Fitting a nanobody to a RelE/ParE toxin

A glutamate projects from a helix of the target, a type II toxin-antitoxin system RelE/ParE family toxin from Cystobacterineae, and the CDR2 loop of a 124-residue nanobody gathers around it. All structures and binding outcomes here are computed, not measured.

The target sequence is: MNHAPLYTVEFYEEANGSSPVFKWMTEELSPAQRRVVTAALEELVAPMGPDIAGTEFGKNLGGGVIELRLRQDAAQLLKRVGKPPREPHPEDMGEEILLRIFFHPHGRKRALVLHGYDKGRNPSMRHQQQQIAIAEARRVRFKQREKQRDKRAGKPRGGK

The starting binder is: AVQLQASGGGFVQPGGSLRLSCAASGFTFSDYPMGWFRQAPGKEREFVSYISRRGSIKYYADSVKGRFTISRDNSKNTVYLQMNSLRAEDTATYYCAKIDNGYLGTSAKEVDYWGQGTQVTVSS

Here is the predicted structure of the unmutated complex.
Amino acid sequence: MNHAPLYTVEFYEEANGSSPVFKWMTEELSPAQRRVVTAALEELVAPMGPDIAGTEFGKNLGGGVIELRLRQDAAQLLKRVGKPPREPHPEDMGEEILLRIFFHPHGRKRALVLHGYDKGRNPSMRHQQQQIAIAEARRVRFKQREKQRDKRAGKPRGGK
Amino acid sequence: AVQLQASGGGFVQPGGSLRLSCAASGFTFSDYPMGWFRQAPGKEREFVSYISRRGSIKYYADSVKGRFTISRDNSKNTVYLQMNSLRAEDTATYYCAKIDNGYLGTSAKEVDYWGQGTQVTVSS
Repeated sequence: MNHAPLYTVEFYEEANGSSPVFKWMTEELSPAQRRVVTAALEELVAPMGPDIAGTEFGKNLGGGVIELRLRQDAAQLLKRVGKPPREPHPEDMGEEILLRIFFHPHGRKRALVLHGYDKGRNPSMRHQQQQIAIAEARRVRFKQREKQRDKRAGKPRGGK
Repeated sequence: AVQLQASGGGFVQPGGSLRLSCAASGFTFSDYPMGWFRQAPGKEREFVSYISRRGSIKYYADSVKGRFTISRDNSKNTVYLQMNSLRAEDTATYYCAKIDNGYLGTSAKEVDYWGQGTQVTVSS
């Protein structure tokens, strides 16, 4: 059980090479939110991939997109999902987390992080649907680029 | 005591390759992310690459993407940096770094412990 193959976690990149998810993590999230997201990617997404949809942390949205759902205070989440920092960070105590992260499992144990957003800052259902649409569009663009790459490498795809 | 011993540096021509190794002791290696930084003379130490504790998440500075590959072997307590298509601009002392959990290790201030450096010189 402890030796099951892990998913490789990847971050979606725009055509120009920029990674909007990585920028969101480094520029928009608080330190506590960033620690929780990093822990969840390493300790939930990597071991489980799409199987996370069978847990309280995940939902299969269809179309190859899985939603990672992070809710509770940061310290509690860090205890539940993985290896805590060597010393506790006081700012994790009492910080409420309400984050959504969307990823696409693909290939041989790869998990592409498509998009993430802070639902606590805008909890409306309309905003949520807009964020899901972003993730879905990025998955489509990724599959298009993957198909072109495979074509150049001589790996024909079935055109269904 | 935490010890990080980097090795594998040397002199190489532009376009060449080197593989750096960093042997770790004094802590539970598989519990922590690791990284590589570099410092050229007269410059600040800058981020090169990051690898999560299980190796499932890897990240690279834009200047090295596509040329450098970070990896780790938790059974040997070692992190590696494969450097291909080397350029003169890659000349620096390279340091491995132990990063506390929850940090991305893109800033020197996020590094828990530094290793001994190994010199990489890319020159014709």

Numbering runs sequentially along each chain, without an antibody scheme. The glutamate is target E42, which initially meets binder S52, R53, R54, S56 and I57. The binder's CDR3 reaches target F22, R34 and the loop around P85. Every mutation is made in the binder, on the running best.

1. Imagine a variant that differs from the starting binder only by N101->Y. How would its affinity compare? It is predicted to be higher, and this variant becomes the running best. The CDR3 asparagine only grazes the target, whereas tyrosine lies against target E43 and K83 and hydrogen-bonds to E43. Its longer reach and broad ring probably explain the gain.

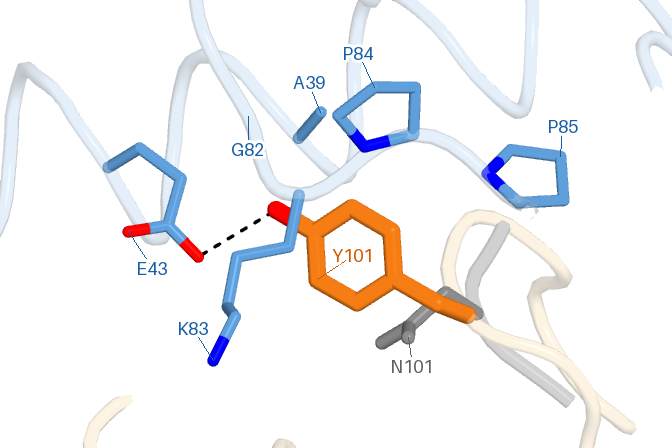
N101->Y near target E43, K83 and P85, with the old side chain gray, the new one orange and target residues blue. Only one of the repeated predictions is pictured each time, with dashes for its possible hydrogen bonds; some don't hold up in repeat predictions, and the text doesn't count them.

2. Would ordering Y103->N give a better binder? No, the prediction is an equivalent one, so Y103 stays. This CDR3 tyrosine hydrogen-bonds to target R35 and H89, while asparagine merely brushes R35 and T38. Either those bonds contribute little, or new contacts from binder D31 and Y101 to target P85 compensate.

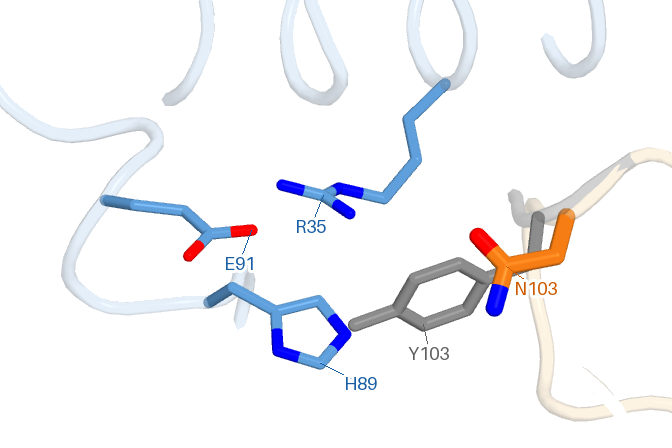
Y103->N beside target R35, H89 and E91.

3. If we introduce Y101->E, G102->D and L104->P, should the binder improve? No, expect a steep decline. In the running best, this CDR3 stretch touches target E43 and K83 through Y101, and M25, T26, R34 and T38 through L104. The variant cannot be placed reliably, so no new contacts explain the result. Added acids near target E42 and E43, or a loop constrained by proline, are possible causes.

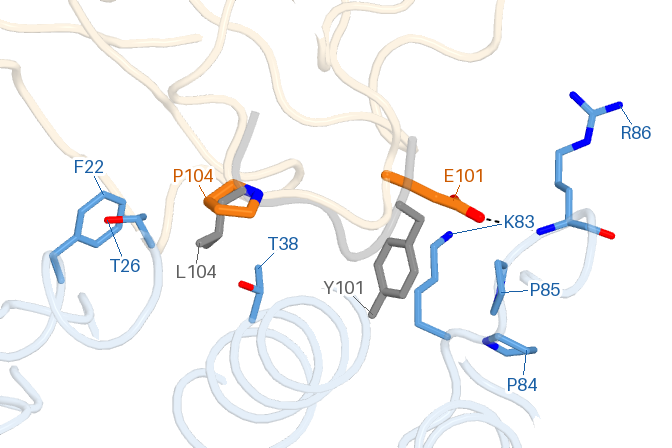
L104->P and Y101->E with target F22, T26, K83 and R86.

4. Are S56->Y, Y101->H and G102->W together expected to increase affinity? No, a decrease is expected. In CDR2, Y56 keeps serine's backbone bond to target V9 and adds contact with L6, E42 and A46. Binder W102 covers target R35, A39, E43 and L78, far more than glycine does. However, H101 lacks tyrosine's hydrogen bond to target E43, and binder R53 and R54 lose some packing. Added bulk may unsettle neighbouring contacts, but no single mutation can be blamed.

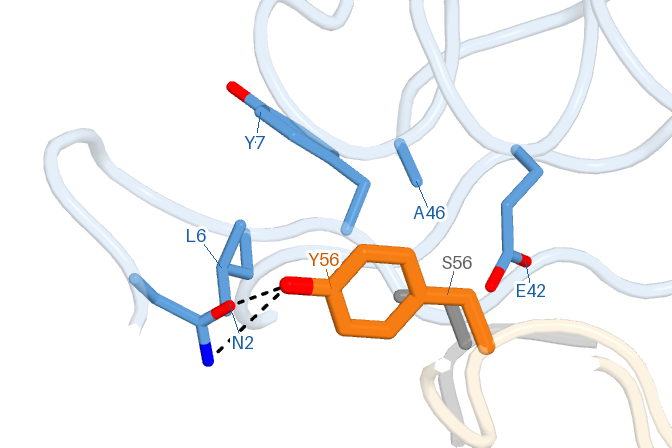
S56->Y beside target L6, E42 and A46.

5. Suppose the running best acquires R53->S, Y101->E and L104->P. How does its affinity compare? Modelled affinity is much lower. In CDR2, S53 trades a salt bridge with target E43 for hydrogen bonds to E42 and K83. Binder E101 leaves target E43 to pair with R86, and P104 touches target F22 and T26 but loses leucine's hold on M25, R34 and T38. The CDR3 mutations, shared with variant 3, are the likelier causes.

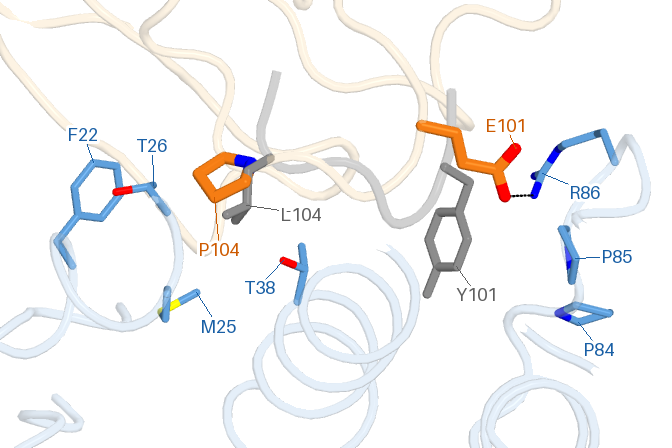
L104->P and Y101->E with target F22, T26, P85 and R86.

6. Would a variant carrying D100->L, G102->Y and K109->S be a better binder? Yes, it is predicted to be, and all three CDR3 mutations carry forward. Where glycine scarcely reaches the target helix, Y102 rests against target R35, A39, E43 and G82, hydrogen-bonding to E43 and the K83 backbone. Neither L100 nor S109 contacts the target steadily, and binder E110 loses its salt bridge to target R34. The tyrosine is thus the probable source of the gain, though it is not isolated here.

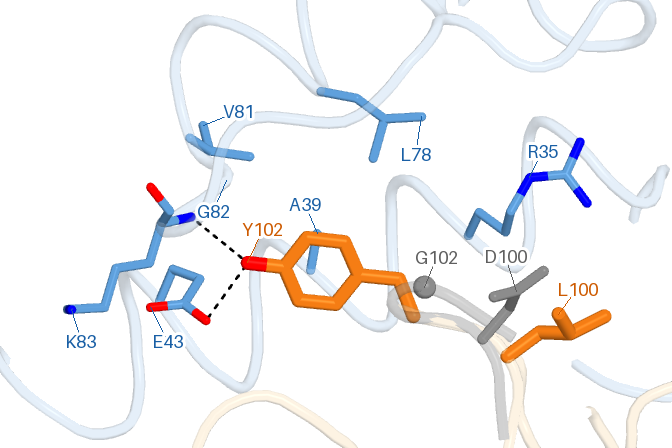
G102->Y and D100->L with target R35, A39, E43 and K83.

7. If we make R53->S, L104->I and E110->D, should we expect improvement? Yes, improvement is expected, and this becomes the running best. Binder S53 gives up arginine's salt bridge to target E43 and hydrogen-bonds to E42. In CDR3, I104 adds contact with target F22 and backbone hydrogen bonds with R34 and T38, while D110 forms a salt bridge to target R34, which E110 only skims. Binder Y103 also settles against target P31 and R34. Any of these changes could contribute.

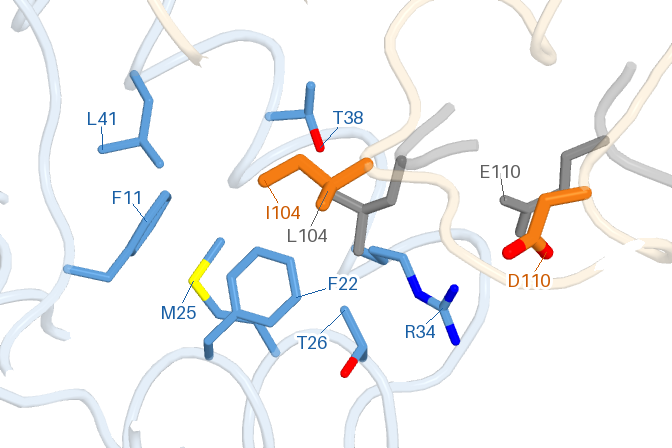
L104->I and E110->D with target F22, T26, R34 and T38.

8. Is S52->H expected to raise affinity? No, a large decrease is expected. The CDR2 serine hydrogen-bonds to target E42, whereas histidine presses against T38 and E42 without that bond. Binder S53 also loses its backbone bond to the same glutamate. This position seems to have room for a small hydroxyl but not a ring.

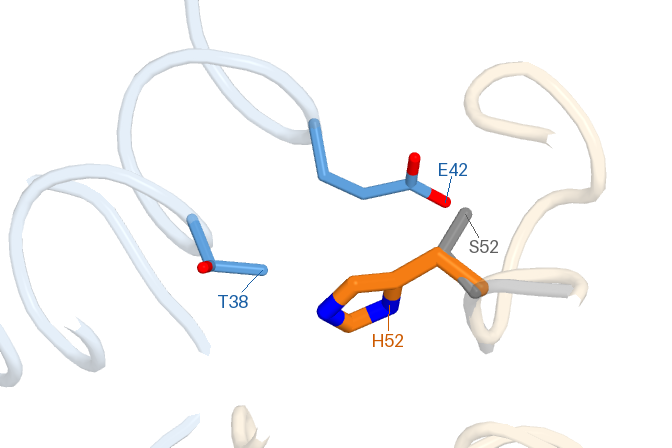
S52->H beside target T38 and E42.

9. Imagine changing only Y102->D. How would affinity compare with the running best? It is predicted to be far lower. Tyrosine spans target R35, A39, E42, E43 and L78 and hydrogen-bonds to E43. Aspartate gains a salt bridge to target K83, but abandons that surface and brings negative charge close to E42. Lost packing and repulsion probably outweigh the new ion pair.

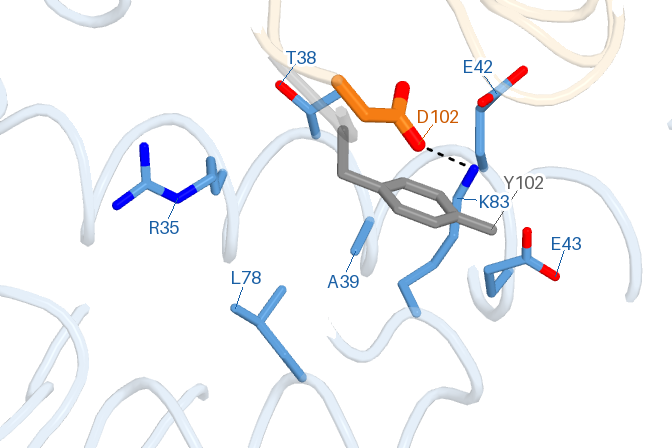
Y102->D among target R35, E42, E43 and K83.

10. Would ordering Y50->V, S53->G and Y102->L yield a better binder? No, it is computed to be equivalent, and the running best stands. In CDR2, position 50 goes from marginal contact to nothing steady, while G53 retains the backbone bond to target E42. Binder L102 loses the hydrogen bond to target E43 but still covers R35 and A39, suggesting that nonpolar contact supplies much of what tyrosine offers.

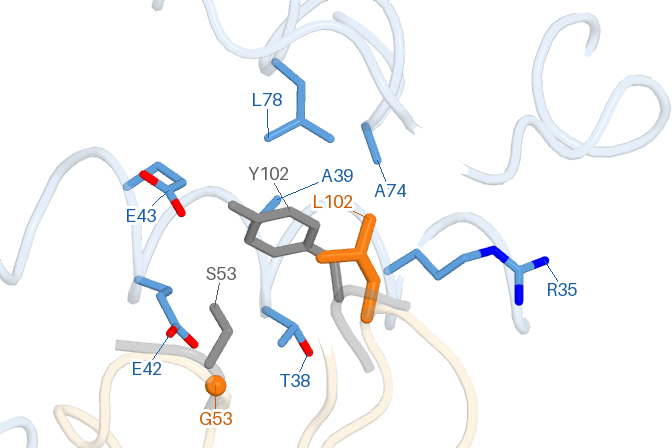
Y102->L and S53->G with target R35, A39, E42 and E43.

11. If we introduce Y59->F, Y102->D and D110->P, should the binder improve? No, expect a sharp decline. In CDR2, F59 preserves contact with target F22. Binder D102 touches target R35 and hydrogen-bonds to H89 but lacks tyrosine's broad coverage, and P110 cannot form the salt bridge to target R34. Variant 9 suggests that Y102->D alone could account for the loss.

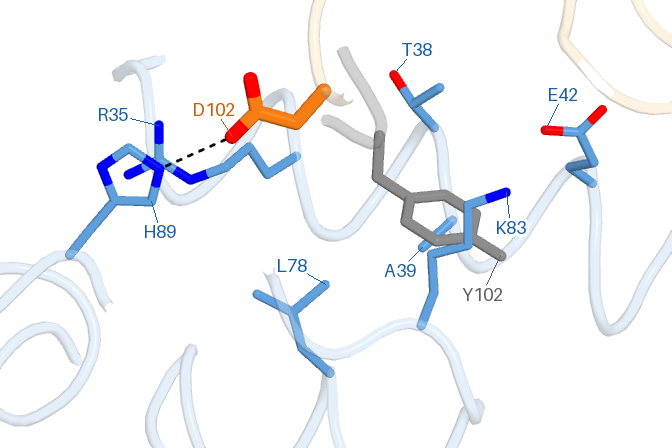
Y102->D with target R35, A39, E42 and H89.

12. Are S53->R, Y101->D and Y102->G expected to increase affinity? No, a large drop is expected. Binder R53 regains its salt bridge to target E43 at the cost of hydrogen bonds to E42. Binder D101 loses tyrosine's bonds to target R35 and P84, and G102 hardly reaches the helix. Removing both rings plausibly loosens CDR3, since binder Y103 and D110 also lose contacts with target R34.

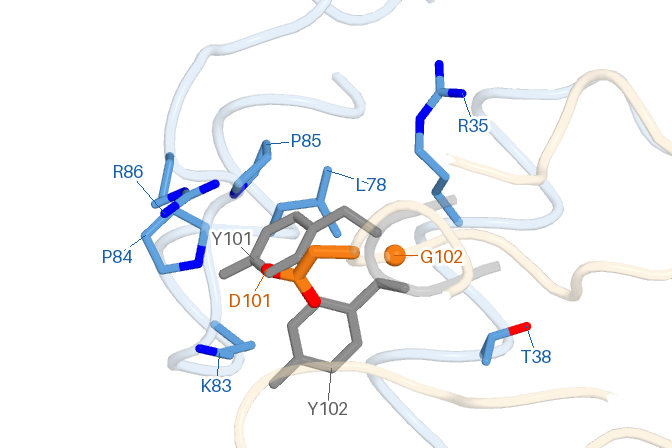
Y102->G and Y101->D with target R35, L78, P84 and P85.

13. Picture the running best with S53->P, G55->L and I104->F. How does its affinity compare? Predicted affinity is much lower. Proline has neither a backbone NH nor a hydroxyl, and P53 loses serine's bonds to target E42. Nearby, L55 finds no lasting contact where glycine grazes that glutamate. Binder F104 adds target M25 and V37 but forfeits isoleucine's backbone bonds with R34 and T38. The lost hydrogen bonds may matter more than the added surface.

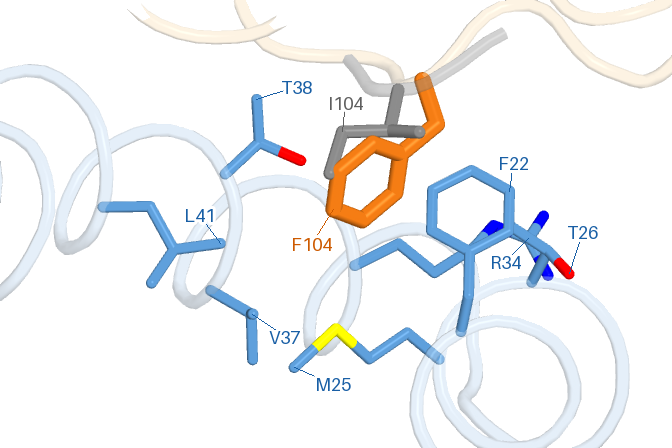
I104->F among target F22, M25, V37 and T38.

14. Would Y59->Q give a better binder? No, the prediction is an equivalent one, and Y59 stays. Glutamine leans on target F22 just as tyrosine does, so this CDR2 contact apparently does not require an aromatic ring.

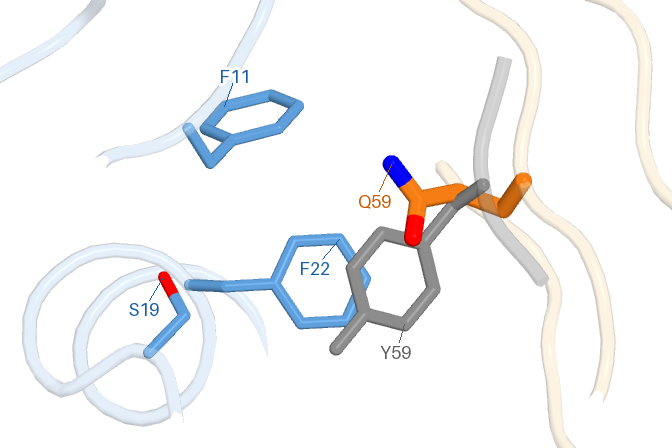
Y59->Q beside target F11, S19 and F22.

15. If we make S52->F, Y59->N and I104->W, should we expect improvement? No, expect a large decline. Binder N59 keeps contact with target F22, but F52 meets target T38 and E42 without serine's hydrogen bond, echoing variant 8. Binder W104 reaches target F11 and M25 and hydrogen-bonds to T38, yet isoleucine's backbone bonds disappear, as does the salt bridge from binder D110 to target R34. Crowding by either new ring is plausible.

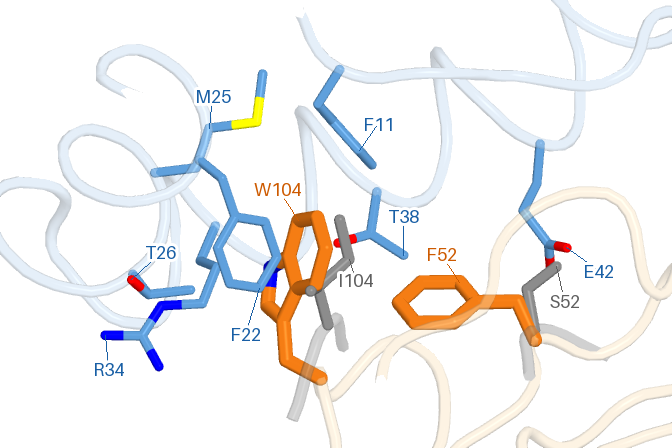
I104->W and S52->F with target F11, F22, T38 and E42.

The best design overall is variant 7, predicted to bind far better than the start. It carries R53->S, D100->L, N101->Y, G102->Y, L104->I, K109->S and E110->D.

Its sequence is: AVQLQASGGGFVQPGGSLRLSCAASGFTFSDYPMGWFRQAPGKEREFVSYISSRGSIKYYADSVKGRFTISRDNSKNTVYLQMNSLRAEDTATYYCAKILYYYIGTSASDVDYWGQGTQVTVSS

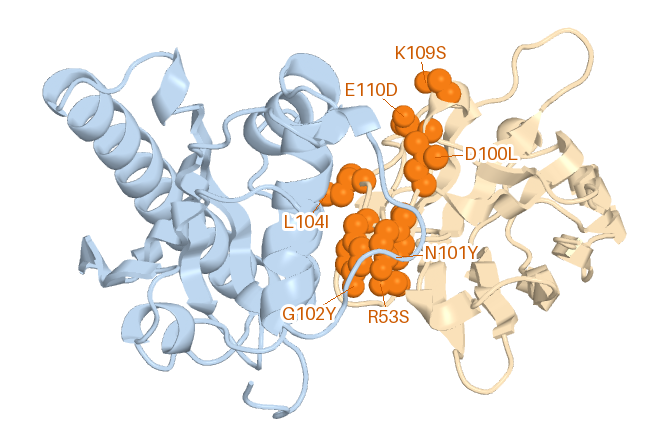
The final complex, with the target pale blue, the binder pale orange and side chains that differ from the start as orange spheres.

The predictions favor a CDR2 that surrounds target E42 with hydrogen bonds: serine at binder position 52 and a small residue with a free backbone NH at 53. Alongside them, binder R54 pairs with target E43, S56 bonds to the target V9 backbone, and I57 covers target V9, F11 and L41, though their individual contributions are untested.

In CDR3, the predictions favor tyrosine at 101 and an uncharged side chain, tyrosine or perhaps leucine, at 102 over target R35 and A39. Isoleucine at 104 near target F22 and aspartate at 110 opposite target R34 are supported as part of a combination. Binder positions 59 and 103 tolerate smaller polar residues. The clearest things to avoid are a ring at 52 and aspartate at 102. Acids at 101, proline at 53 or 104, and large aromatics at 104 also look unfavorable, although they appear only alongside other mutations.